Designing a minibinder against a cupredoxin domain-containing protein

The target is a cupredoxin domain-containing protein from Cellvibrio: MKWSLGKYSWFLLFLASNVCAIDACPTFTIAITKNIVDPDILVVPANTKIKLIILNNDQTPEEFESRPLKVKKIIMGKTQVIVFIGPLPAGDYTFTGAYHPRSTGGVVRATSPVEVKK

The starting design: PSKEELEDFLQGIFDAFMYPFNSQFQAFLKKNGIKNFTYYDEDEEEAKKQAAKQGSKSGKLAAFIYRIMERILRLMHRIYKRLLRLLQ

Predicted starting complex, target first:
Amino acid sequence: MKWSLGKYSWFLLFLASNVCAIDACPTFTIAITKNIVDPDILVVPANTKIKLIILNNDQTPEEFESRPLKVKKIIMGKTQVIVFIGPLPAGDYTFTGAYHPRSTGGVVRATSPVEVKK
Amino acid sequence: PSKEELEDFLQGIFDAFMYPFNSQFQAFLKKNGIKNFTYYDEDEEEAKKQAAKQGSKSGKLAAFIYRIMERILRLMHRIYKRLLRLLQ
């Protein structure tokens, strides 16, 4: 009985460690200015939960929309929205601004830690 | 008029709706002394934790109004998209 409880104590420690990584999530910013995203290609680490700040510098709302990222969020003009995405397998994940789809769009590129280069 | 010209016209109408819509929210933020407003996605647990850490009385009210305005804006965008389809 004592022996079995020891095993579950280690398991609980692993779960707590995963939850405690929230403040350490890498943070990235996508800015919208004059209906153009910056950067148009955002490189993030693969298989890592990230904190994404979507900043709208324009006077009008925009909807950040991406089926591959499973994100559909409105950012009111002159505000920002924080969303969490991932862990993402390595690959390219397109997104658009649903309110200005001809001009507002970009890619989130998830790369492995060894392949994470600017 | 070409299809592109009609689409640009409808885009202009939607933008013309969005400007005063957003200005009312900005006026609210200014009246309440809120600078650099950040909205946290309530459907994400990590965003909820960050919102709780940074919540103020005025900030919580602004977030509630933001959610209402999101719903109105999505409805108006659905109408706009239906009008675009009628161009087809």

All structures and binding outcomes here are computed predictions, so experiments might show something different.

1. The binder with F14->H, A47->I and H77->F is expected to bind far less avidly than the starting design, which remains the current lead. The new side chains keep the old target partners: Y99 for H14, F84 for I47, and A98 and Y99 for F77. Nearby, however, the binder's M18 loses touch with Y99. Swapping a nonpolar ring and a polar one may unsettle this patch, but the contacts do not single out a cause.

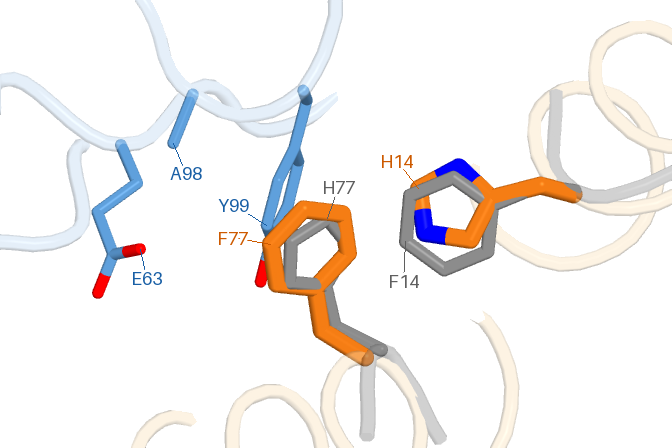
H77->F and F14->H near target E63, A98 and Y99, with old side chains in gray, new ones in orange and target residues in blue. In every panel, a dashed line is a polar contact in that particular model; a bond that most other predictions lack is treated as absent in the text.

2. Against the target, Y19->L, F21->H and N22->I make for a much worse predicted binder. All three lie in helix 1, where the amide of N22 hydrogen-bonds to the target backbone at Q59 and G77. Isoleucine occupies the same area but cannot form those bonds. L19 also loses target T60, and H21 gives up a faint contact with target M76. The missing hydrogen bonds plausibly account for part of the decline.

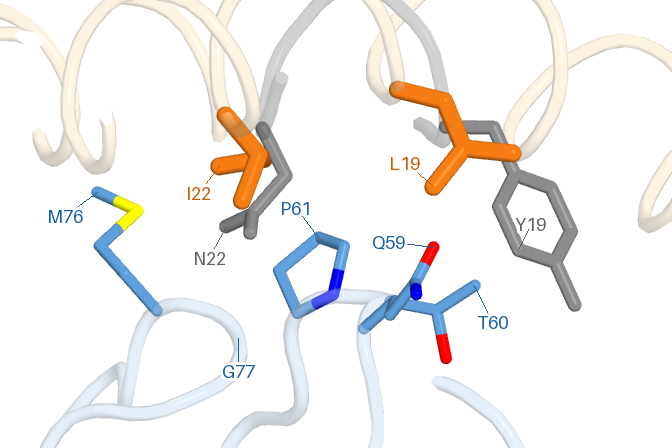
N22->I and Y19->L beside target Q59, T60, P61, M76 and G77.

3. Following Q11->V, D43->P and E70->H, the modelled complex is far less stable. In helix 1, Q11 trades a hydrogen bond to the backbone of target Y99 for valine's nonpolar contact with H100. In the binder's loop, proline removes the salt bridge to target K73, while H70 in helix 3 still rests against target I74. Lost polar contacts or a stiffer loop could each contribute.

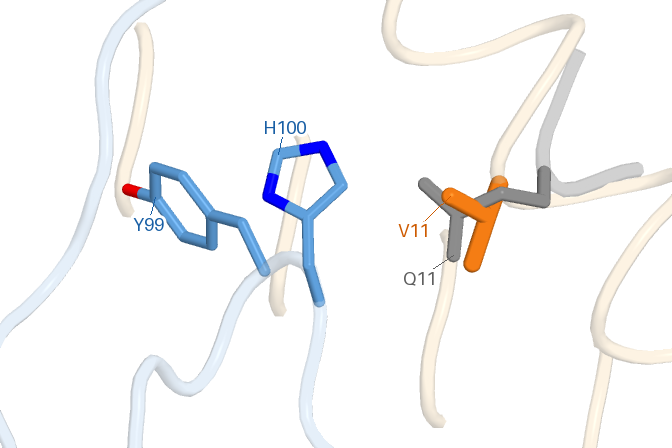
Q11->V next to target Y99 and H100.

4. The binder with D43->N, K53->H and Y66->R is predicted to bind about as avidly as the current lead, and the mutations are not kept. Positions 43 and 53 lose their salt bridges to target K73 and D23, which suggests that neither is essential. In helix 3, R66 gives up tyrosine's hydrogen bonds to the target backbone at I74 and M76. The binder's Y39 picks up those bonds, perhaps cushioning the loss.

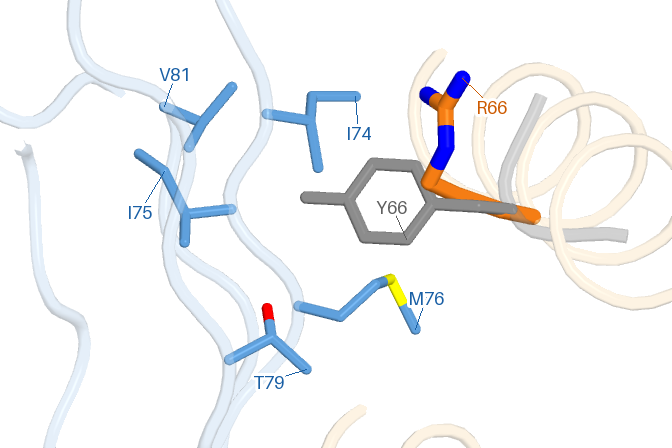
Y66->R among target I74, I75, M76, T79 and V81.

5. Together, M18->R, N22->I and Y40->F make for a far worse binder in the prediction. M18 lies across target T60, P61 and Y99, and the charged arginine loses T60. I22 again forfeits the backbone hydrogen bonds, retaining only target P61. Since F40 meets target I82 just as tyrosine does, the trouble probably lies in helix 1, where F14 and D15 also lose contacts.

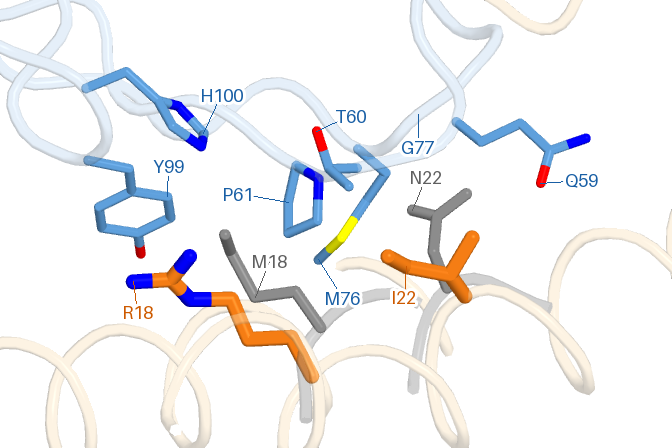
N22->I and M18->R with target Q59, T60, P61, G77 and Y99.

6. Following D15->E, A47->E and K48->N, the complex is predicted to be more stable, and this design becomes the current lead. In helix 2, E47 keeps alanine's contact with target F84 and adds a salt bridge to K51. N48 hydrogen-bonds to the backbone of target I82, whereas lysine has no steady partner. E15 preserves the bond to target H100. Although the loop's contacts also rearrange, the new links from helix 2 are a likely source of the gain.

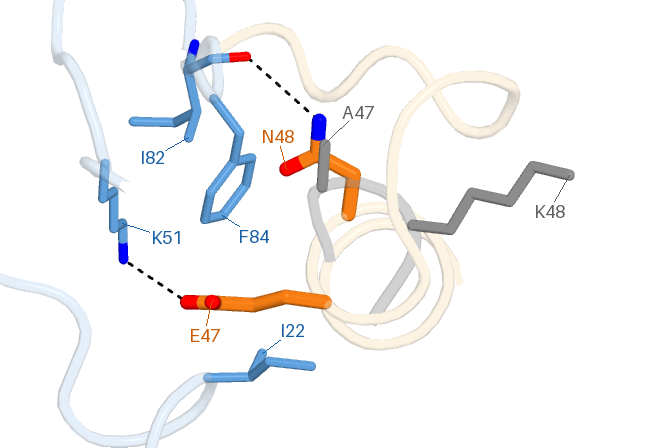
A47->E and K48->N near target I22, K51, I82 and F84, with the old binder overlaid on the new pose.

7. The binder with F21->L, N22->G and L73->V is expected to bind far less avidly than the new lead. L21 gains firmer contact with target M76, and V73 in helix 3 keeps all of leucine's partners. Glycine, however, has no side chain to bond with the target backbone, and it only grazes Q59 and M76. Position 22 is again a suspect, though it does not change alone.

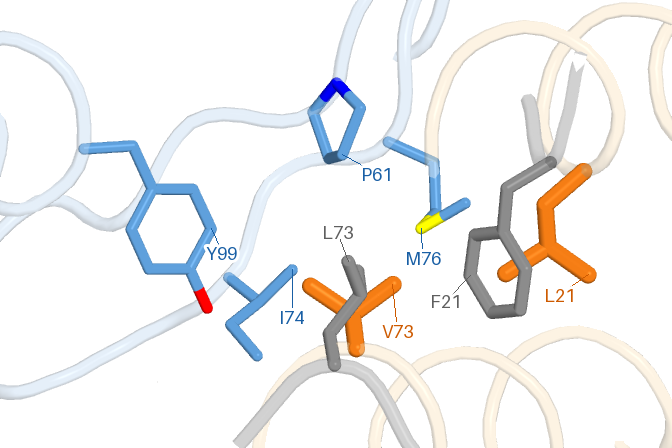
L73->V and F21->L beside target P61, I74, M76 and Y99.

8. Against the target, N22->W, Y39->F and E44->Y make for a much poorer predicted binder. Tryptophan hydrogen-bonds to target G77 and T79 but leaves Q59 and P61. In the loop, F39 keeps its backbone pairing but loses target V81, and Y44 lacks glutamate's salt bridge to target K73. The whole pose shifts, and the binder's M18 parts from target T60 and P61, possibly to make room for the bulky indole.

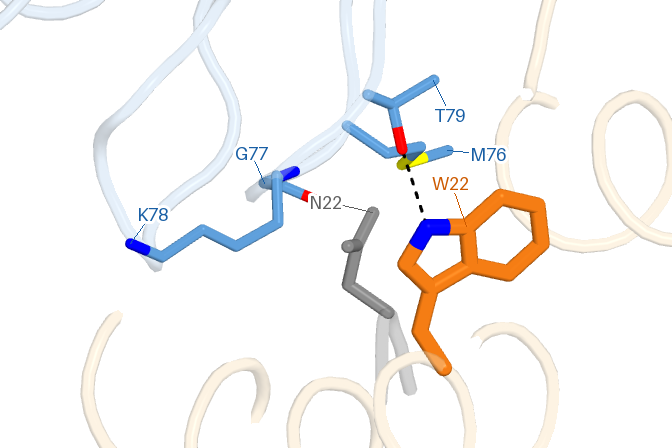
N22->W near target M76, G77, K78 and T79, with the old binder overlaid on the new pose.

9. After E7->D, Y66->F and H77->M, the computed complex is much less stable. Position 7 has no steady partner either way. Without a hydroxyl, F66 touches target I74 and M76 but cannot hydrogen-bond to their backbone. M77 retains target Y99 but loses A98, whose backbone the histidine bonds to in the current lead. Helix 3 may miss these polar anchors, although trial 4 shows that losing Y66 can be tolerated.

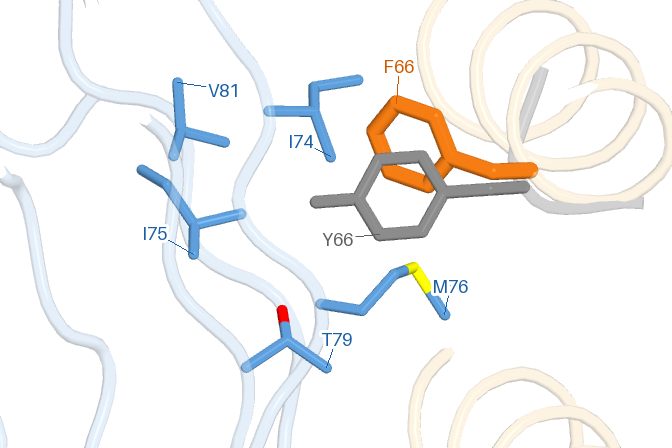
Y66->F among target I74, I75, M76, T79 and V81.

10. The binder with E15->K, E47->M and L73->V is predicted to bind far less avidly than the current lead. Reversing the charge at position 15 replaces the hydrogen bond to target H100 with a contact at T60. M47 leaves target K51 and F84 for the target's I22, and the shorter V73 no longer reaches target P61 or M76. Each mutation gives something up, so the cost may be shared.

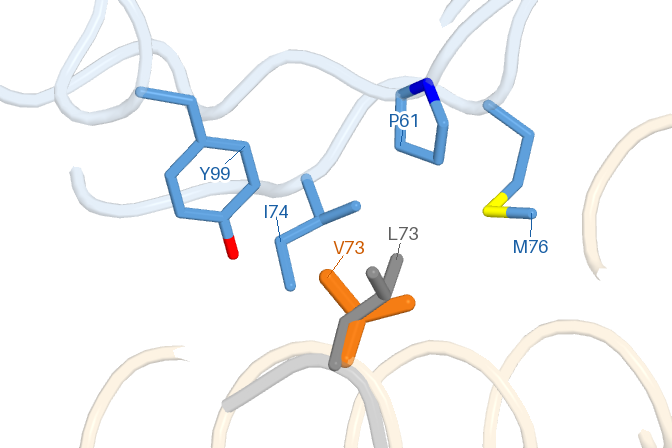
L73->V facing target P61, I74, M76 and Y99.

11. The combination of D8->S, E15->S and N22->D makes for a far worse modelled binder. The short serines lose the salt bridge to target R102 and the hydrogen bond to target H100, respectively. D22 still bonds to the target backbone at G77 but no longer at Q59. Aspartate has asparagine's shape without its hydrogen-bond donor, which may explain that missing link.

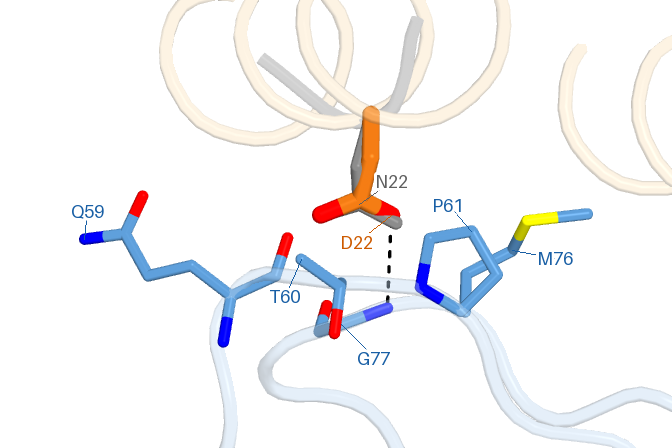
N22->D beside target Q59, T60, P61, M76 and G77.

12. Following E7->S, E47->W and E70->Y, the predicted complex is far less stable. Position 7 still has no steady partner, while Y70 stays against target I74 and adds a bond to the backbone of K72. W47 loses target K51 and F84, and the binder's E44 and E45 lose their salt bridges to target K73 and K49. Disruption of this acidic stretch may outweigh the new bond.

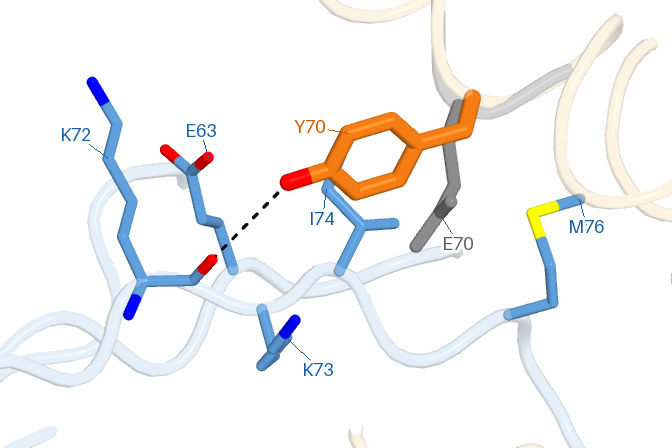
E70->Y near target E63, K72, K73, I74 and M76.

13. The binder with Q26->L, E44->Q and E45->D is expected to bind more avidly than the current lead, and takes its place. In helix 1, L26 exchanges a hydrogen bond to target G77 for contact with K78. Q44 gives up the salt bridge to target K73 to lie against V83 and F84 and bond to the F84 backbone. D45 keeps glutamate's links to target K49 and F84. The binder's N22 and N48 also gain contacts, so a closer fit may repay the lost polar interactions.

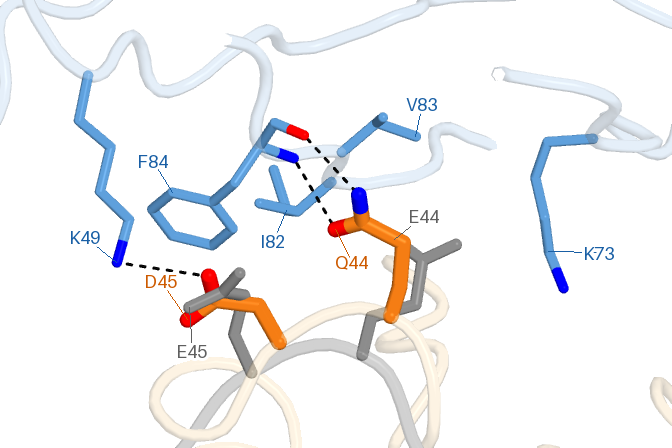
E44->Q and E45->D with target K49, K73, I82, V83 and F84.

14. Against the target, E4->D, L26->K and T38->P make for a far worse predicted binder than this lead. Position 4 only brushes target R102 either way, and K26 trades target K78 for a bond to the G77 backbone. Proline removes threonine's hydrogen bond to target Q80 and its contact with I82. The binder's neighbouring F37 also loses its backbone pairing with Q80, suggesting that proline distorts the loop where it runs along the target strand.

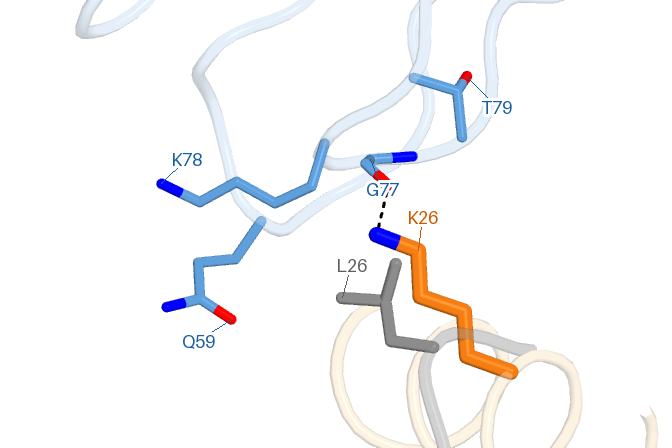
L26->K near target Q59, G77, K78 and T79.

15. Following F21->W, D41->A and Q44->A, the modelled complex is much less stable. Despite its size, W21 makes less contact with target M76 than phenylalanine does. A41 gains a backbone bond with target I82 but loses the salt bridge to K73, and A44 falls short of target V83 and F84. The binder's D45 and N48 lose contacts too, so trimming the loop appears to loosen its fit along the strand.

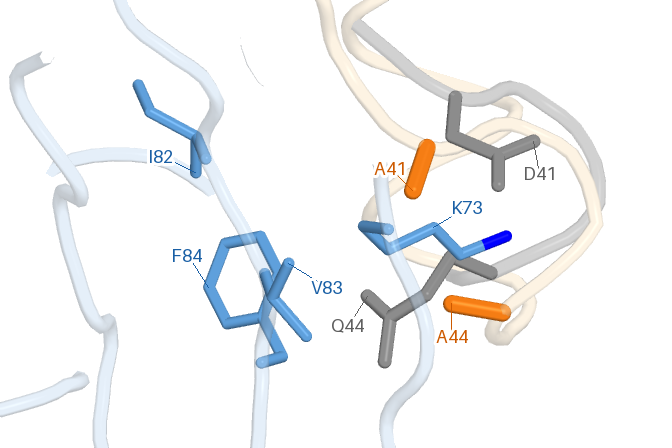
D41->A and Q44->A beside target K73, I82, V83 and F84.

16. The binder with F25->I, L26->I and Q44->S is predicted to bind far less avidly than the current lead. I25 still meets target M76, and S44 keeps glutamine's contacts with target V83 and F84, including the hydrogen bond. I26 loses target K78 and only skims its neighbours, while the binder's F21, E47 and N48 also shed contacts. These modest changes do not fully explain so large a drop.

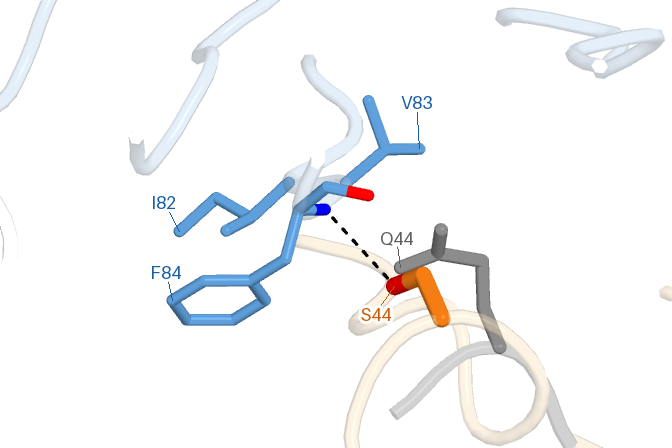
Q44->S alongside target I82, V83 and F84.

17. Together, L26->Y, D41->Q and H77->W make for a much worse binder in the prediction. Y26 keeps target K78, and W77 keeps target A98 and Y99. The neutral Q41 still touches target K73 but cannot form a salt bridge. The missing charge and the bulkier rings may both matter, and the binder's M18, F21 and Q44 lose contacts as well.

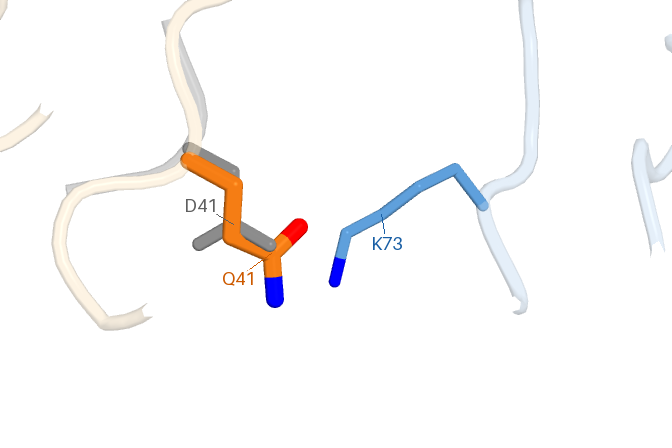
D41->Q next to target K73.

The best design comes from trial 13 and is predicted to bind far better than the start. It carries D15->E, A47->E and K48->N from trial 6, plus Q26->L, E44->Q and E45->D.

Its sequence: PSKEELEDFLQGIFEAFMYPFNSQFLAFLKKNGIKNFTYYDEDQDEENKQAAKQGSKSGKLAAFIYRIMERILRLMHRIYKRLLRLLQ

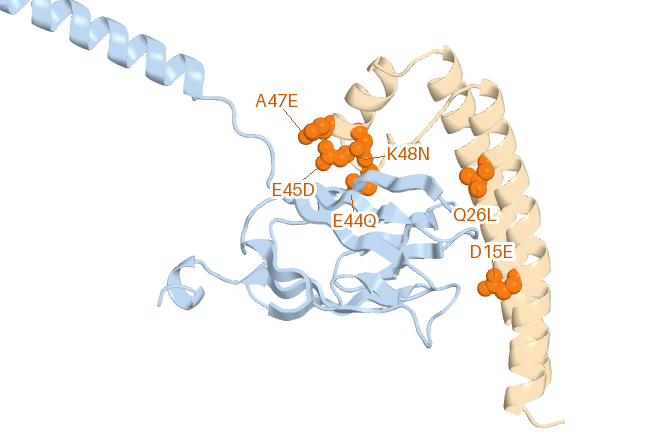
The final complex, with the target in pale blue, the binder in pale orange and side chains that differ from the start as orange spheres.

So what does this target want? The mutations come in groups, so each single-position preference is an inference. In helix 1, the predictions favor asparagine at 22, a compact amide that bonds to the target backbone at Q59 and G77. Every design with isoleucine, glycine, tryptophan or aspartate there fares far worse. Around it, they favor an acid at 15 for target H100, nonpolar F14, M18, F21 and F25 over target Y99, P61 and M76, and leucine at 26 against target K78.

Along the target strand from Q80 to F84, the predictions favor backbone pairing by binder residues 37 and 39, with no proline between them. Amides at 44 and 48 reach the same strand's backbone, and acids at 41, 45 and 47 suit the nearby target lysines. Both improvements include changes in this region, whereas the starting salt bridges from binder positions 43 and 53 appear dispensable.

In helix 3, the predictions favor keeping Y66 for the target backbone at I74 and M76, L73 for the nonpolar patch beside it, and H77 against target A98 and Y99. They argue against shrinking the binder's polar anchors to glycine, alanine or serine, and against simply adding bulk: every design with tryptophan at 21, 22, 47 or 77 is predicted to bind far worse.